Mutating a minibinder against a RapZ C-terminal domain-containing protein

Our target is a RapZ C-terminal domain-containing protein from the Agaricineae fungi. The site is one face of a helix, together with a nearby strand and the loop leading into it.

Here is the target: MSNDHDYPSDSSHGQLFENTNHADSLENDLPTIKITSFGHRRGPLLPTPDLSFDCRALPNPPKNVRTGHTGLSKALRDALFSKEEVQRRFQDICTFINAHIQQAQANGEQSISVGVFCELGKHRSVSMVEQLGQTRFNGWNVVVEHRDVHLRRSNQKNKLRRDRHSEEDNSDSDKL

And here is our starting minibinder, 76 residues long: SYSAFYEALESNKDFEENRPLIYFLAIASSVGKYEEAEKVFRKLKSLSNPKEIEEMKKFLREYEMYDALEIVEKLQ

This is the structural model for those sequences.
Amino acid sequence: MSNDHDYPSDSSHGQLFENTNHADSLENDLPTIKITSFGHRRGPLLPTPDLSFDCRALPNPPKNVRTGHTGLSKALRDALFSKEEVQRRFQDICTFINAHIQQAQANGEQSISVGVFCELGKHRSVSMVEQLGQTRFNGWNVVVEHRDVHLRRSNQKNKLRRDRHSEEDNSDSDKL
Amino acid sequence: SYSAFYEALESNKDFEENRPLIYFLAIASSVGKYEEAEKVFRKLKSLSNPKEIEEMKKFLREYEMYDALEIVEKLQ
């Protein structure tokens, strides 16, 4: 299978970038910032992104909002972003991105790639990228991708057999 | 190149909270956005003691960020 868009995705299907703004992307030719969340344990992004931000030092969200959820949950993001440490990291990341935009604009570049990771790529990095995706970077289209948000931890040992059992996937308790 | 500068800056724990601002200073200076570069340096100066400014200057020189160095030398 050579198509990257056929990952088993969340509720937005396998064509995440075809939201509703088809005419917008055709007319504007705006350059694009692609921001991808991933887990350190699942290996680096390839190709290597222009910027990569380590979020493993951020606190995990509390277990009561974390169980059964990922950074795609607003409640989980709200709990995480209630902490000043998380807000500061977010602002630092925005400052790095805004600085890099100046270089890309001066060089006439049409794309910037950004990686954000935590340990498993389900909670902290997904939450950060969701927040960055709601951030305005004037003159740039922002595209969000979550590489590892739906991967299960034990998937490596089973070849490809799916289980029909109740799947409480995205549970951080399986990692701990 | 700026990729090498970014990577070196991110690995340099001595600059911790100032790293994004140092990157911004270097880039803005190199692309001729001098008003923005000066504004960022004044913020860096307000957040830093003289030793930290000297360390930043050494780092900028190591990576040949001469446009930023000129801003720093003018305003420090």
């Amino acid at each position: 299978m050579s198509n990257d868009h056929d990952y088993p995705s969340d509720s937005s299907h396998g064509q995440l970038f075809e939201n509703t703004n088809h005419a917008d992307s055709l007319e504007n030719d705006l350059p694009t910032i692609k921001i991808t969340s991933f887990g350190h344990r699942r290996g680096p992004l390839l190709p290597t992104p222009d910027l990569s931000f380590d979020c493993r030092a951020l606190p995990n969200p509390p277990k009561n909002v974390r169980t059964g959820h990922t950074g795609l949950s607003k409640a989980l993001r709200d709990a995480l972003f209630s902490k000043e440490e998380v807000q500061r990291r977010f602002q630092d990341i925005c400052t790095f991105i805004n600085a890099h935009i100046q270089q890309a604009q001066a060089n006439g570049e049409q794309s910037i790639s950004v990686g954000v990771f935590c340990e498993l790529g389900k909670h902290r990095s997904v939450s950060m990228v969701e927040q960055l995706g709601q951030t305005r970077f004037n003159g740039w289209n922002v595209v969000v991708e979550h590489r590892d948000v739906h991967l299960r931890r034990s998937n490596q040992k089973n070849k490809l057999r799916r289980d029909r059992h109740s799947e409480e996937d995205n549970s951080d308790s399986d990692k701990l | 190149s700026y990729s090498a500068f970014y990577e070196a800056l991110e690995s340099n724990k001595d600059f911790e909270e100032n790293r994004p601002l140092i990157y911004f200073l270097a880039i803005a200076s190199s692309v001729g956005k001098y008003e923005e570069a000066e504004k960022v340096f004044r913020k860096l100066k307000s957040l830093s003691n003289p030793k930290e400014i000297e360390e930043m200057k050494k780092f900028l020189r190591e990576y040949e960020m001469y446009d930023a160095l000129e801003i720093v030398e003018k305003l420090q």

Every structure and binding effect you will meet is computed from modelled interfaces, not measured. Mutations are always in the binder, and residues numbered 48 or higher are the target's. The starting sequence, which has no reliable placement on the target, is our first working design.

1. We begin in the first helix with Tyr2 to Trp and Glu10 to Tyr, neither having a known partner. The thing to know about this pair is that it weakens the predicted interaction. The binder still doesn't settle, so contacts can't tell us why. We keep the original.

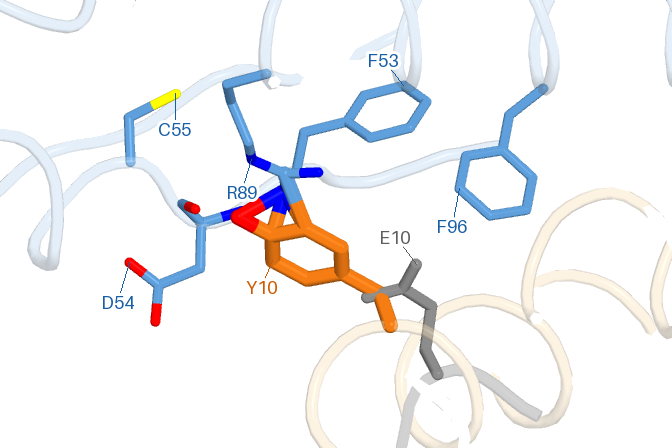
Glu10 to Tyr near target Phe53, Asp54 and Arg89, with the old side chain gray, the new one orange and target residues blue. Each close-up shows one of several predicted models, with close polar atoms joined by dashes; the text counts only contacts that most of the models share.

2. In the same unplaced helix, take Ser3 to Arg and Tyr6 to Asn. Honestly, this mutant looks like a big improvement in predicted binding, and it becomes the working design. Arg3 lies against Thr48, hydrogen-bonds to the backbone of Thr48 and Pro49, and forms a salt bridge with Asp50. Asn6 touches Leu51 and hydrogen-bonds to the Ser52 backbone. Together they probably anchor the helix along the target's loop and strand.

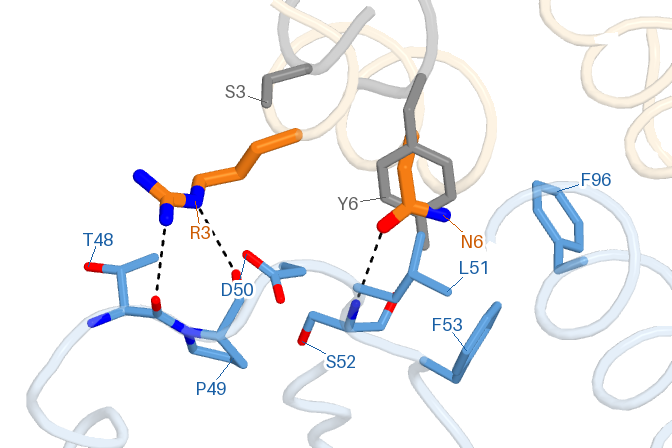
Ser3 to Arg and Tyr6 to Asn beside target Thr48 through Phe53.

3. Now Glu17 to His and Arg19 to Ala. Glu17, in a loop, forms a salt bridge with Arg88; Arg19, in the second helix, touches Phe96 but sits near positively charged Arg89. The predicted verdict is strongly stabilizing, so we carry both forward. His17 rests against Arg88 and hydrogen-bonds to Asp92, while Ala19 retains Phe96. The new bond and relief of charge repulsion may both help.

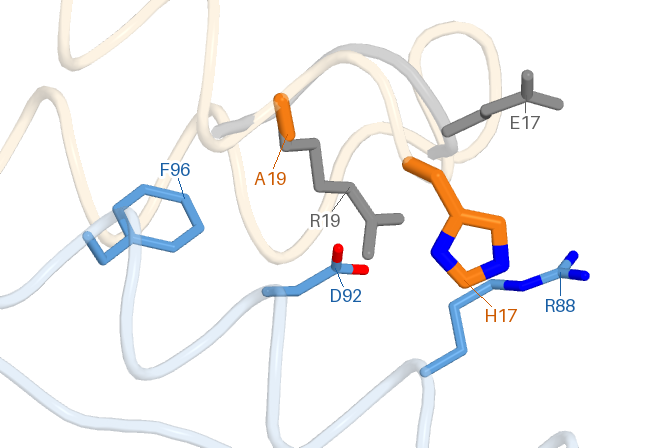
Glu17 to His and Arg19 to Ala with target Arg88, Asp92 and Phe96.

4. Next, Asn6 goes back to Tyr, replacing our contact with Leu51 and Ser52. After this mutation, predicted affinity is much lower, and we keep Asn6. Tyrosine preserves those contacts and adds Phe53 and Phe96, but Arg3 loses Thr48 and Leu9 loses Phe96. The ring seems to displace its neighbors.

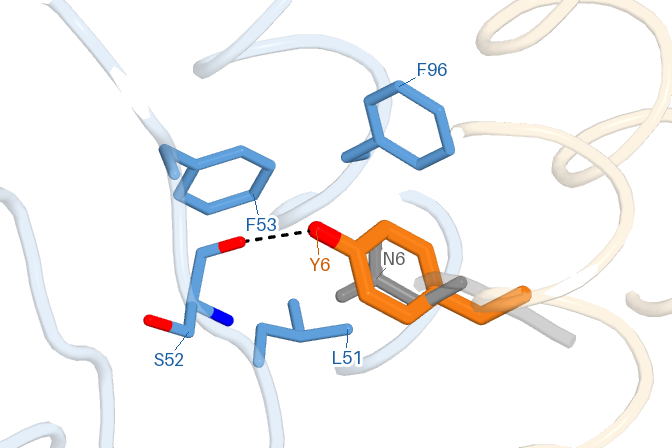
Asn6 to Tyr among target Leu51, Ser52, Phe53 and Phe96.

5. Consider Pro20 to Glu with Ala28 to Arg, both in the second helix. Pro20 nestles against Asp92, Thr95 and Phe96; Ala28 grazes Gln102. This pair sharply weakens the predicted interaction, and we drop it. The binder has no dependable placement. Glutamate may be too large here, or repelled by Asp92, though Arg28 could contribute.

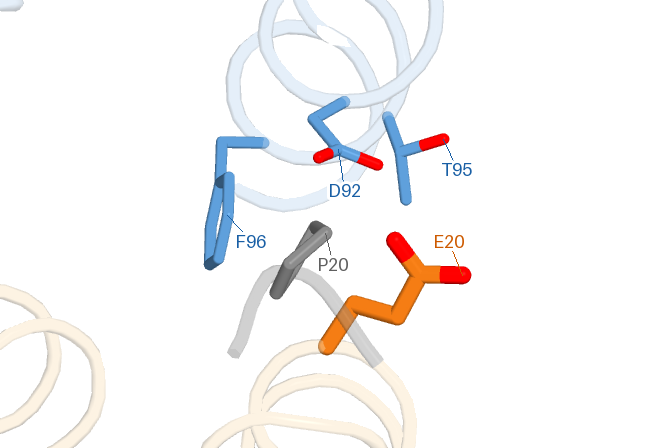
Pro20 to Glu facing target Asp92, Thr95 and Phe96.

6. His17 to Leu changes the residue touching Arg88 and bonding to Asp92. This looks like a step backward in the model, so histidine stays. Leucine makes no lasting target contact, probably because an oily side chain offers little to these charged residues.

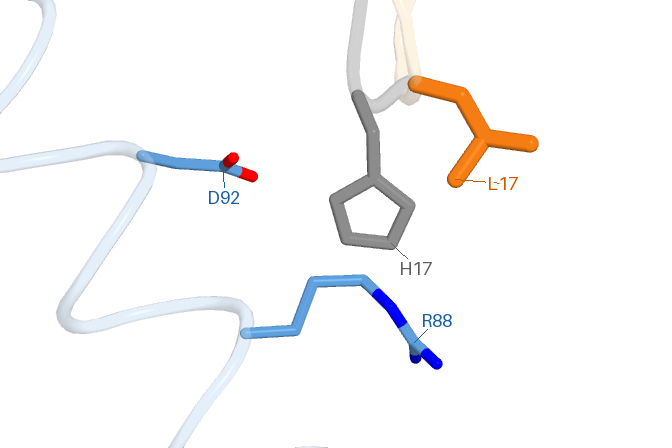
His17 to Leu near target Arg88 and Asp92.

7. Here we have Asn6 to Phe and Leu9 to Asp. Asn6 meets Leu51 and Ser52, and Leu9 leans on Phe96. The computed verdict is strongly destabilizing, and we move on without them. No convincing complex forms. Bulk at position 6 and charge against a hydrophobic ring are both plausible causes.

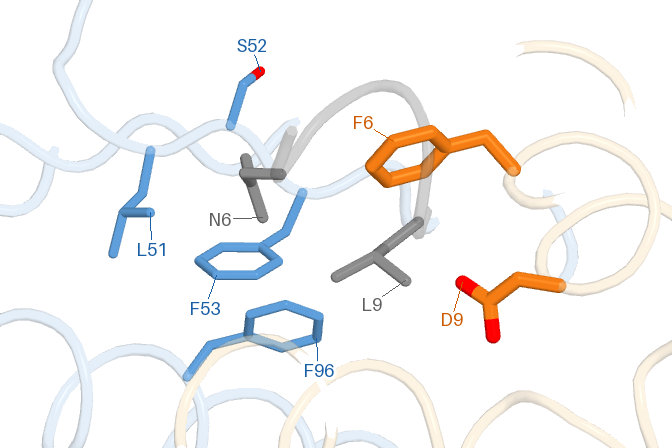
Asn6 to Phe and Leu9 to Asp with target Leu51, Ser52, Phe53 and Phe96.

8. Pro20 to Met comes with Ile27 to Val. Proline touches Asp92, Thr95 and Phe96; isoleucine, further along, touches Ala99, Gln102 and Gln103. Afterward, expected affinity is far lower, so neither stays. The docking becomes uncertain, perhaps because methionine crowds the target helix or valine falls short of it.

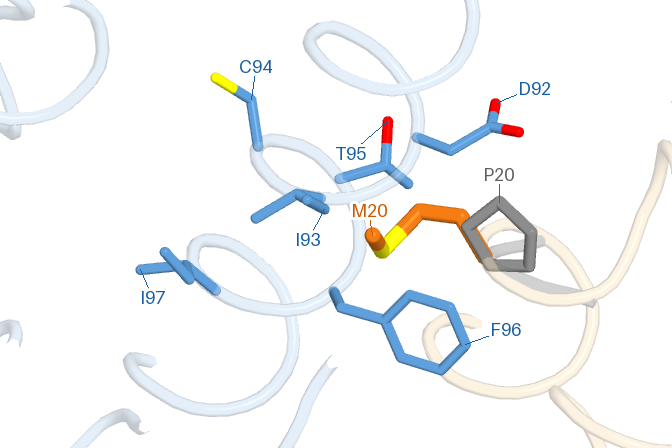
Pro20 to Met against the target stretch from Asp92 to Ile97.

9. Now take Arg3 to Asn and Lys33 to His. Arg3 grips Thr48, Pro49 and Asp50, while Lys33, in a loop, brushes Gln102. These mutations greatly weaken the modelled interaction and are discarded. The binder loses its defined position, plausibly because asparagine lacks arginine's reach and charge, though we can't separate the two changes.

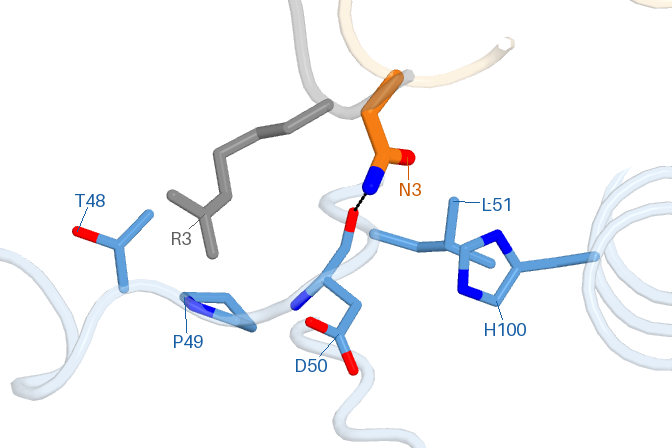
Arg3 to Asn beside target Thr48, Pro49 and Asp50.

10. His17 to Phe and Lys33 to Arg alter the contact with Arg88 and Asp92 and the light touch on Gln102. Honestly, predicted binding takes a big step backward, and we keep the working design. The model can't place this mutant reliably. Phenylalanine, like leucine, cannot supply histidine's hydrogen bond, which may be part of the reason.

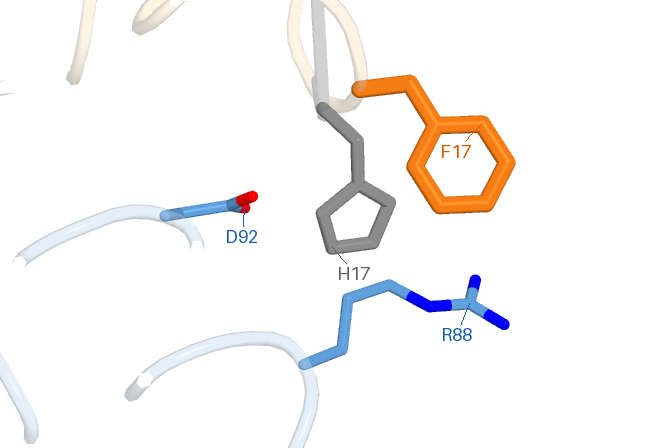
His17 to Phe near target Arg88 and Asp92.

11. Pro20 to His, on its own, changes the residue tucked against Asp92, Thr95 and Phe96. The prediction is strongly destabilizing for binding, so proline remains. This single mutation is enough to unseat the binder, suggesting too little room for histidine.

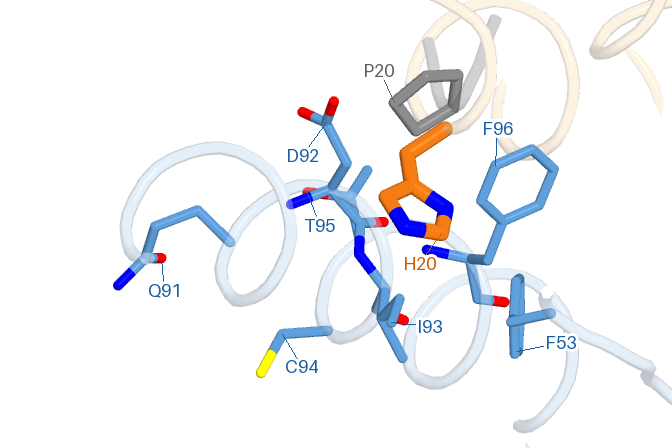
Pro20 to His with target Phe53 and Gln91 through Phe96.

12. Next come Asn6 to Leu, at Leu51 and Ser52, and Ala19 to Tyr, at Phe96. With these, computed affinity falls steeply, and we leave them behind. No clear binding arrangement survives. Leucine has no polar group for the strand, and tyrosine may overfill alanine's space.

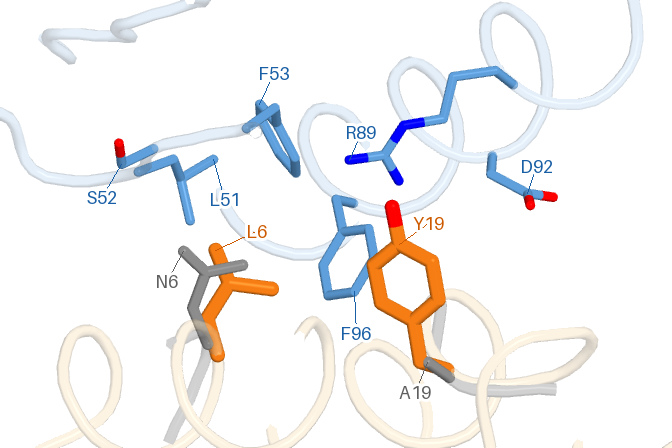
Asn6 to Leu and Ala19 to Tyr with target Leu51, Ser52, Arg89 and Phe96.

13. Arg3 to Asp and Pro20 to Thr change the contacts with Thr48 through Asp50 and with Asp92, Thr95 and Phe96. The pair markedly weakens the predicted interaction, so it goes no further. Placement is again unresolved. Aspartate might repel Asp50, and branched threonine might fit poorly.

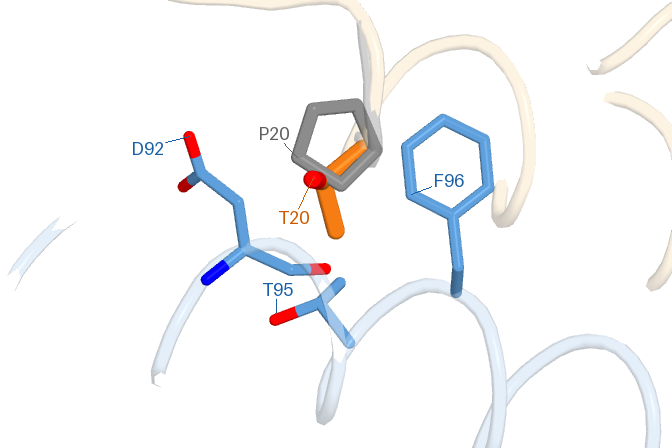
Pro20 to Thr facing target Asp92, Thr95 and Phe96.

14. Now Tyr2 to Glu and Glu10 to Val. Tyr2 touches Gln103; Glu10 lies against Phe53 and forms a salt bridge with Arg89. In the model this looks like a major setback, and we decline it. The binder shifts: Glu2 hydrogen-bonds to Gln103, but Val10 has no steady partner and Arg3 loses its backbone bonds. New contacts farther along the target helix apparently can't compensate.

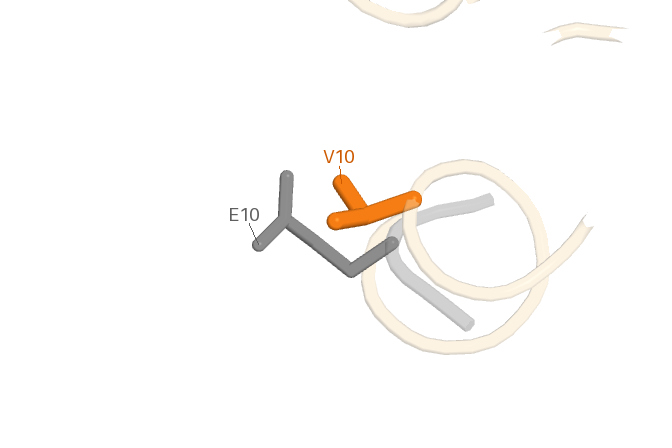
Glu10 to Val, with no target residue near enough to be drawn.

15. Take Leu21 to Thr and Tyr23 to Phe. Leu21 skims Thr95, whereas Tyr23 sits among Leu51, Phe96, Ala99 and His100, hydrogen-bonding to that histidine. The predicted verdict is heavily destabilizing, and both originals stay. We get no trustworthy complex. I suspect the missing hydroxyl, although Thr21 could also disturb the binder's helix.

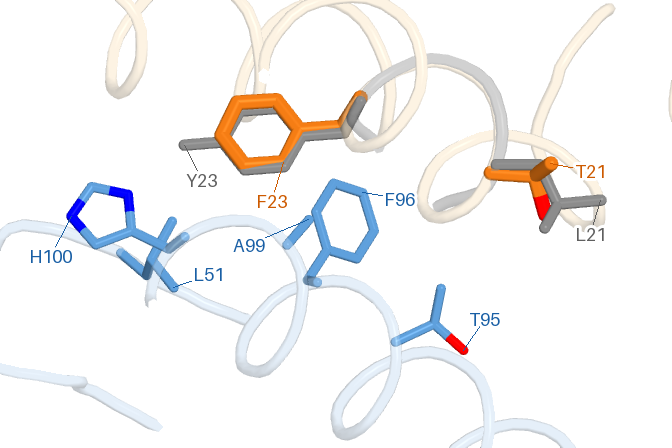
Tyr23 to Phe and Leu21 to Thr with target Leu51, Thr95, Phe96, Ala99 and His100.

16. Leu9 to Asn and Glu10 to Ala replace neighbors that touch Phe96, Phe53 and Arg89. After these mutations, predicted affinity is much lower, so we set them aside. The binder finds no firm position, probably through losing hydrophobic contact, the salt bridge, or both.

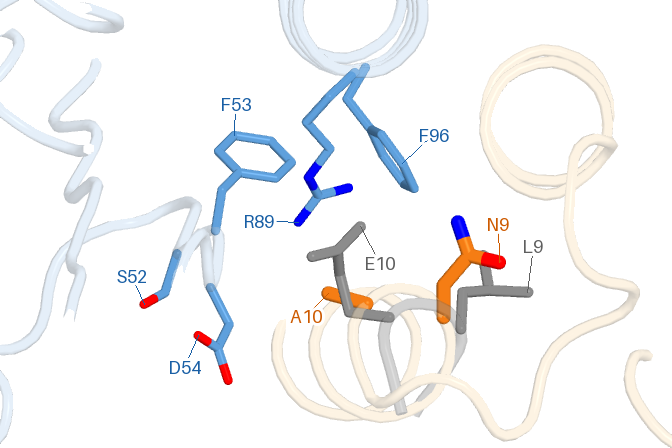
Leu9 to Asn and Glu10 to Ala near target Phe53, Arg89 and Phe96.

17. We try Tyr2 to Trp alone, where tyrosine rests against Gln103. The thing to know here is that it strengthens the predicted interaction, giving us a new working design. Tryptophan touches the same glutamine, so the contacts don't explain the gain, though a broader ring may cover it better. Its earlier appearance involved another mutation and an unanchored binder.

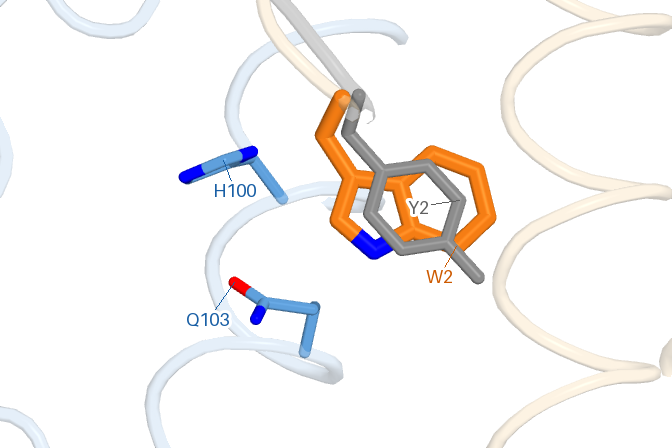
Tyr2 to Trp beside target His100 and Gln103.

18. Pro20 to Ala changes the residue meeting Asp92, Thr95 and Phe96. Honestly, the prediction looks like a wash, and we retain proline. Alanine keeps those partners. His17 loses Arg88 and Asp92, while Phe24 gains Thr95 and Val31 gains Gln102. Compactness seems to matter more here than proline's ring.

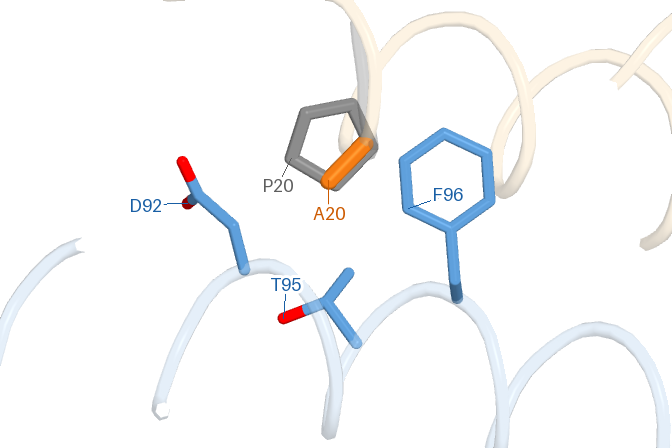
Pro20 to Ala facing target Asp92, Thr95 and Phe96.

The best design overall is mutant 17, carrying Tyr2 to Trp, Ser3 to Arg, Tyr6 to Asn, Glu17 to His and Arg19 to Ala. Its interface is confidently modelled, and its predicted binding is far better than at the start.

Here is its sequence: SWRAFNEALESNKDFEHNAPLIYFLAIASSVGKYEEAEKVFRKLKSLSNPKEIEEMKKFLREYEMYDALEIVEKLQ

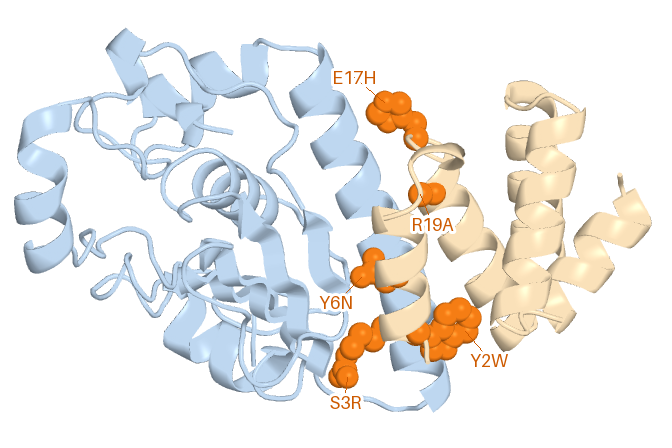
The final complex, with the target pale blue, the binder pale orange and side chains that differ from the start as orange spheres.

So what does this target want? Along its loop and strand, the predictions favor polar side chains that bond to backbone: Arg3 to Thr48 and Pro49, Asn6 to Ser52, and Glu10 to Asp54. At the charged end of its helix, they favor Glu10 opposite Arg89 and His17 beside Arg88 and Asp92.

Around the target's Phe96, they favor hydrophobic Leu9, small Ala19, proline or alanine at position 20, and Tyr23 with its hydroxyl reaching His100. Farther along, Trp2 covers Gln103, while the binder's Phe24, Ile27 and Val31 line the surface from Ala99 to Ala106. Several of these preferences rest on paired mutations or contacts alone, so hold them loosely.

The clearest predicted things to avoid are bulk at positions 6 and 20 and a purely hydrophobic side chain at 17. More tentatively, keep positive charge away from the target's Arg89 and negative charge away from its Asp50 and Phe96.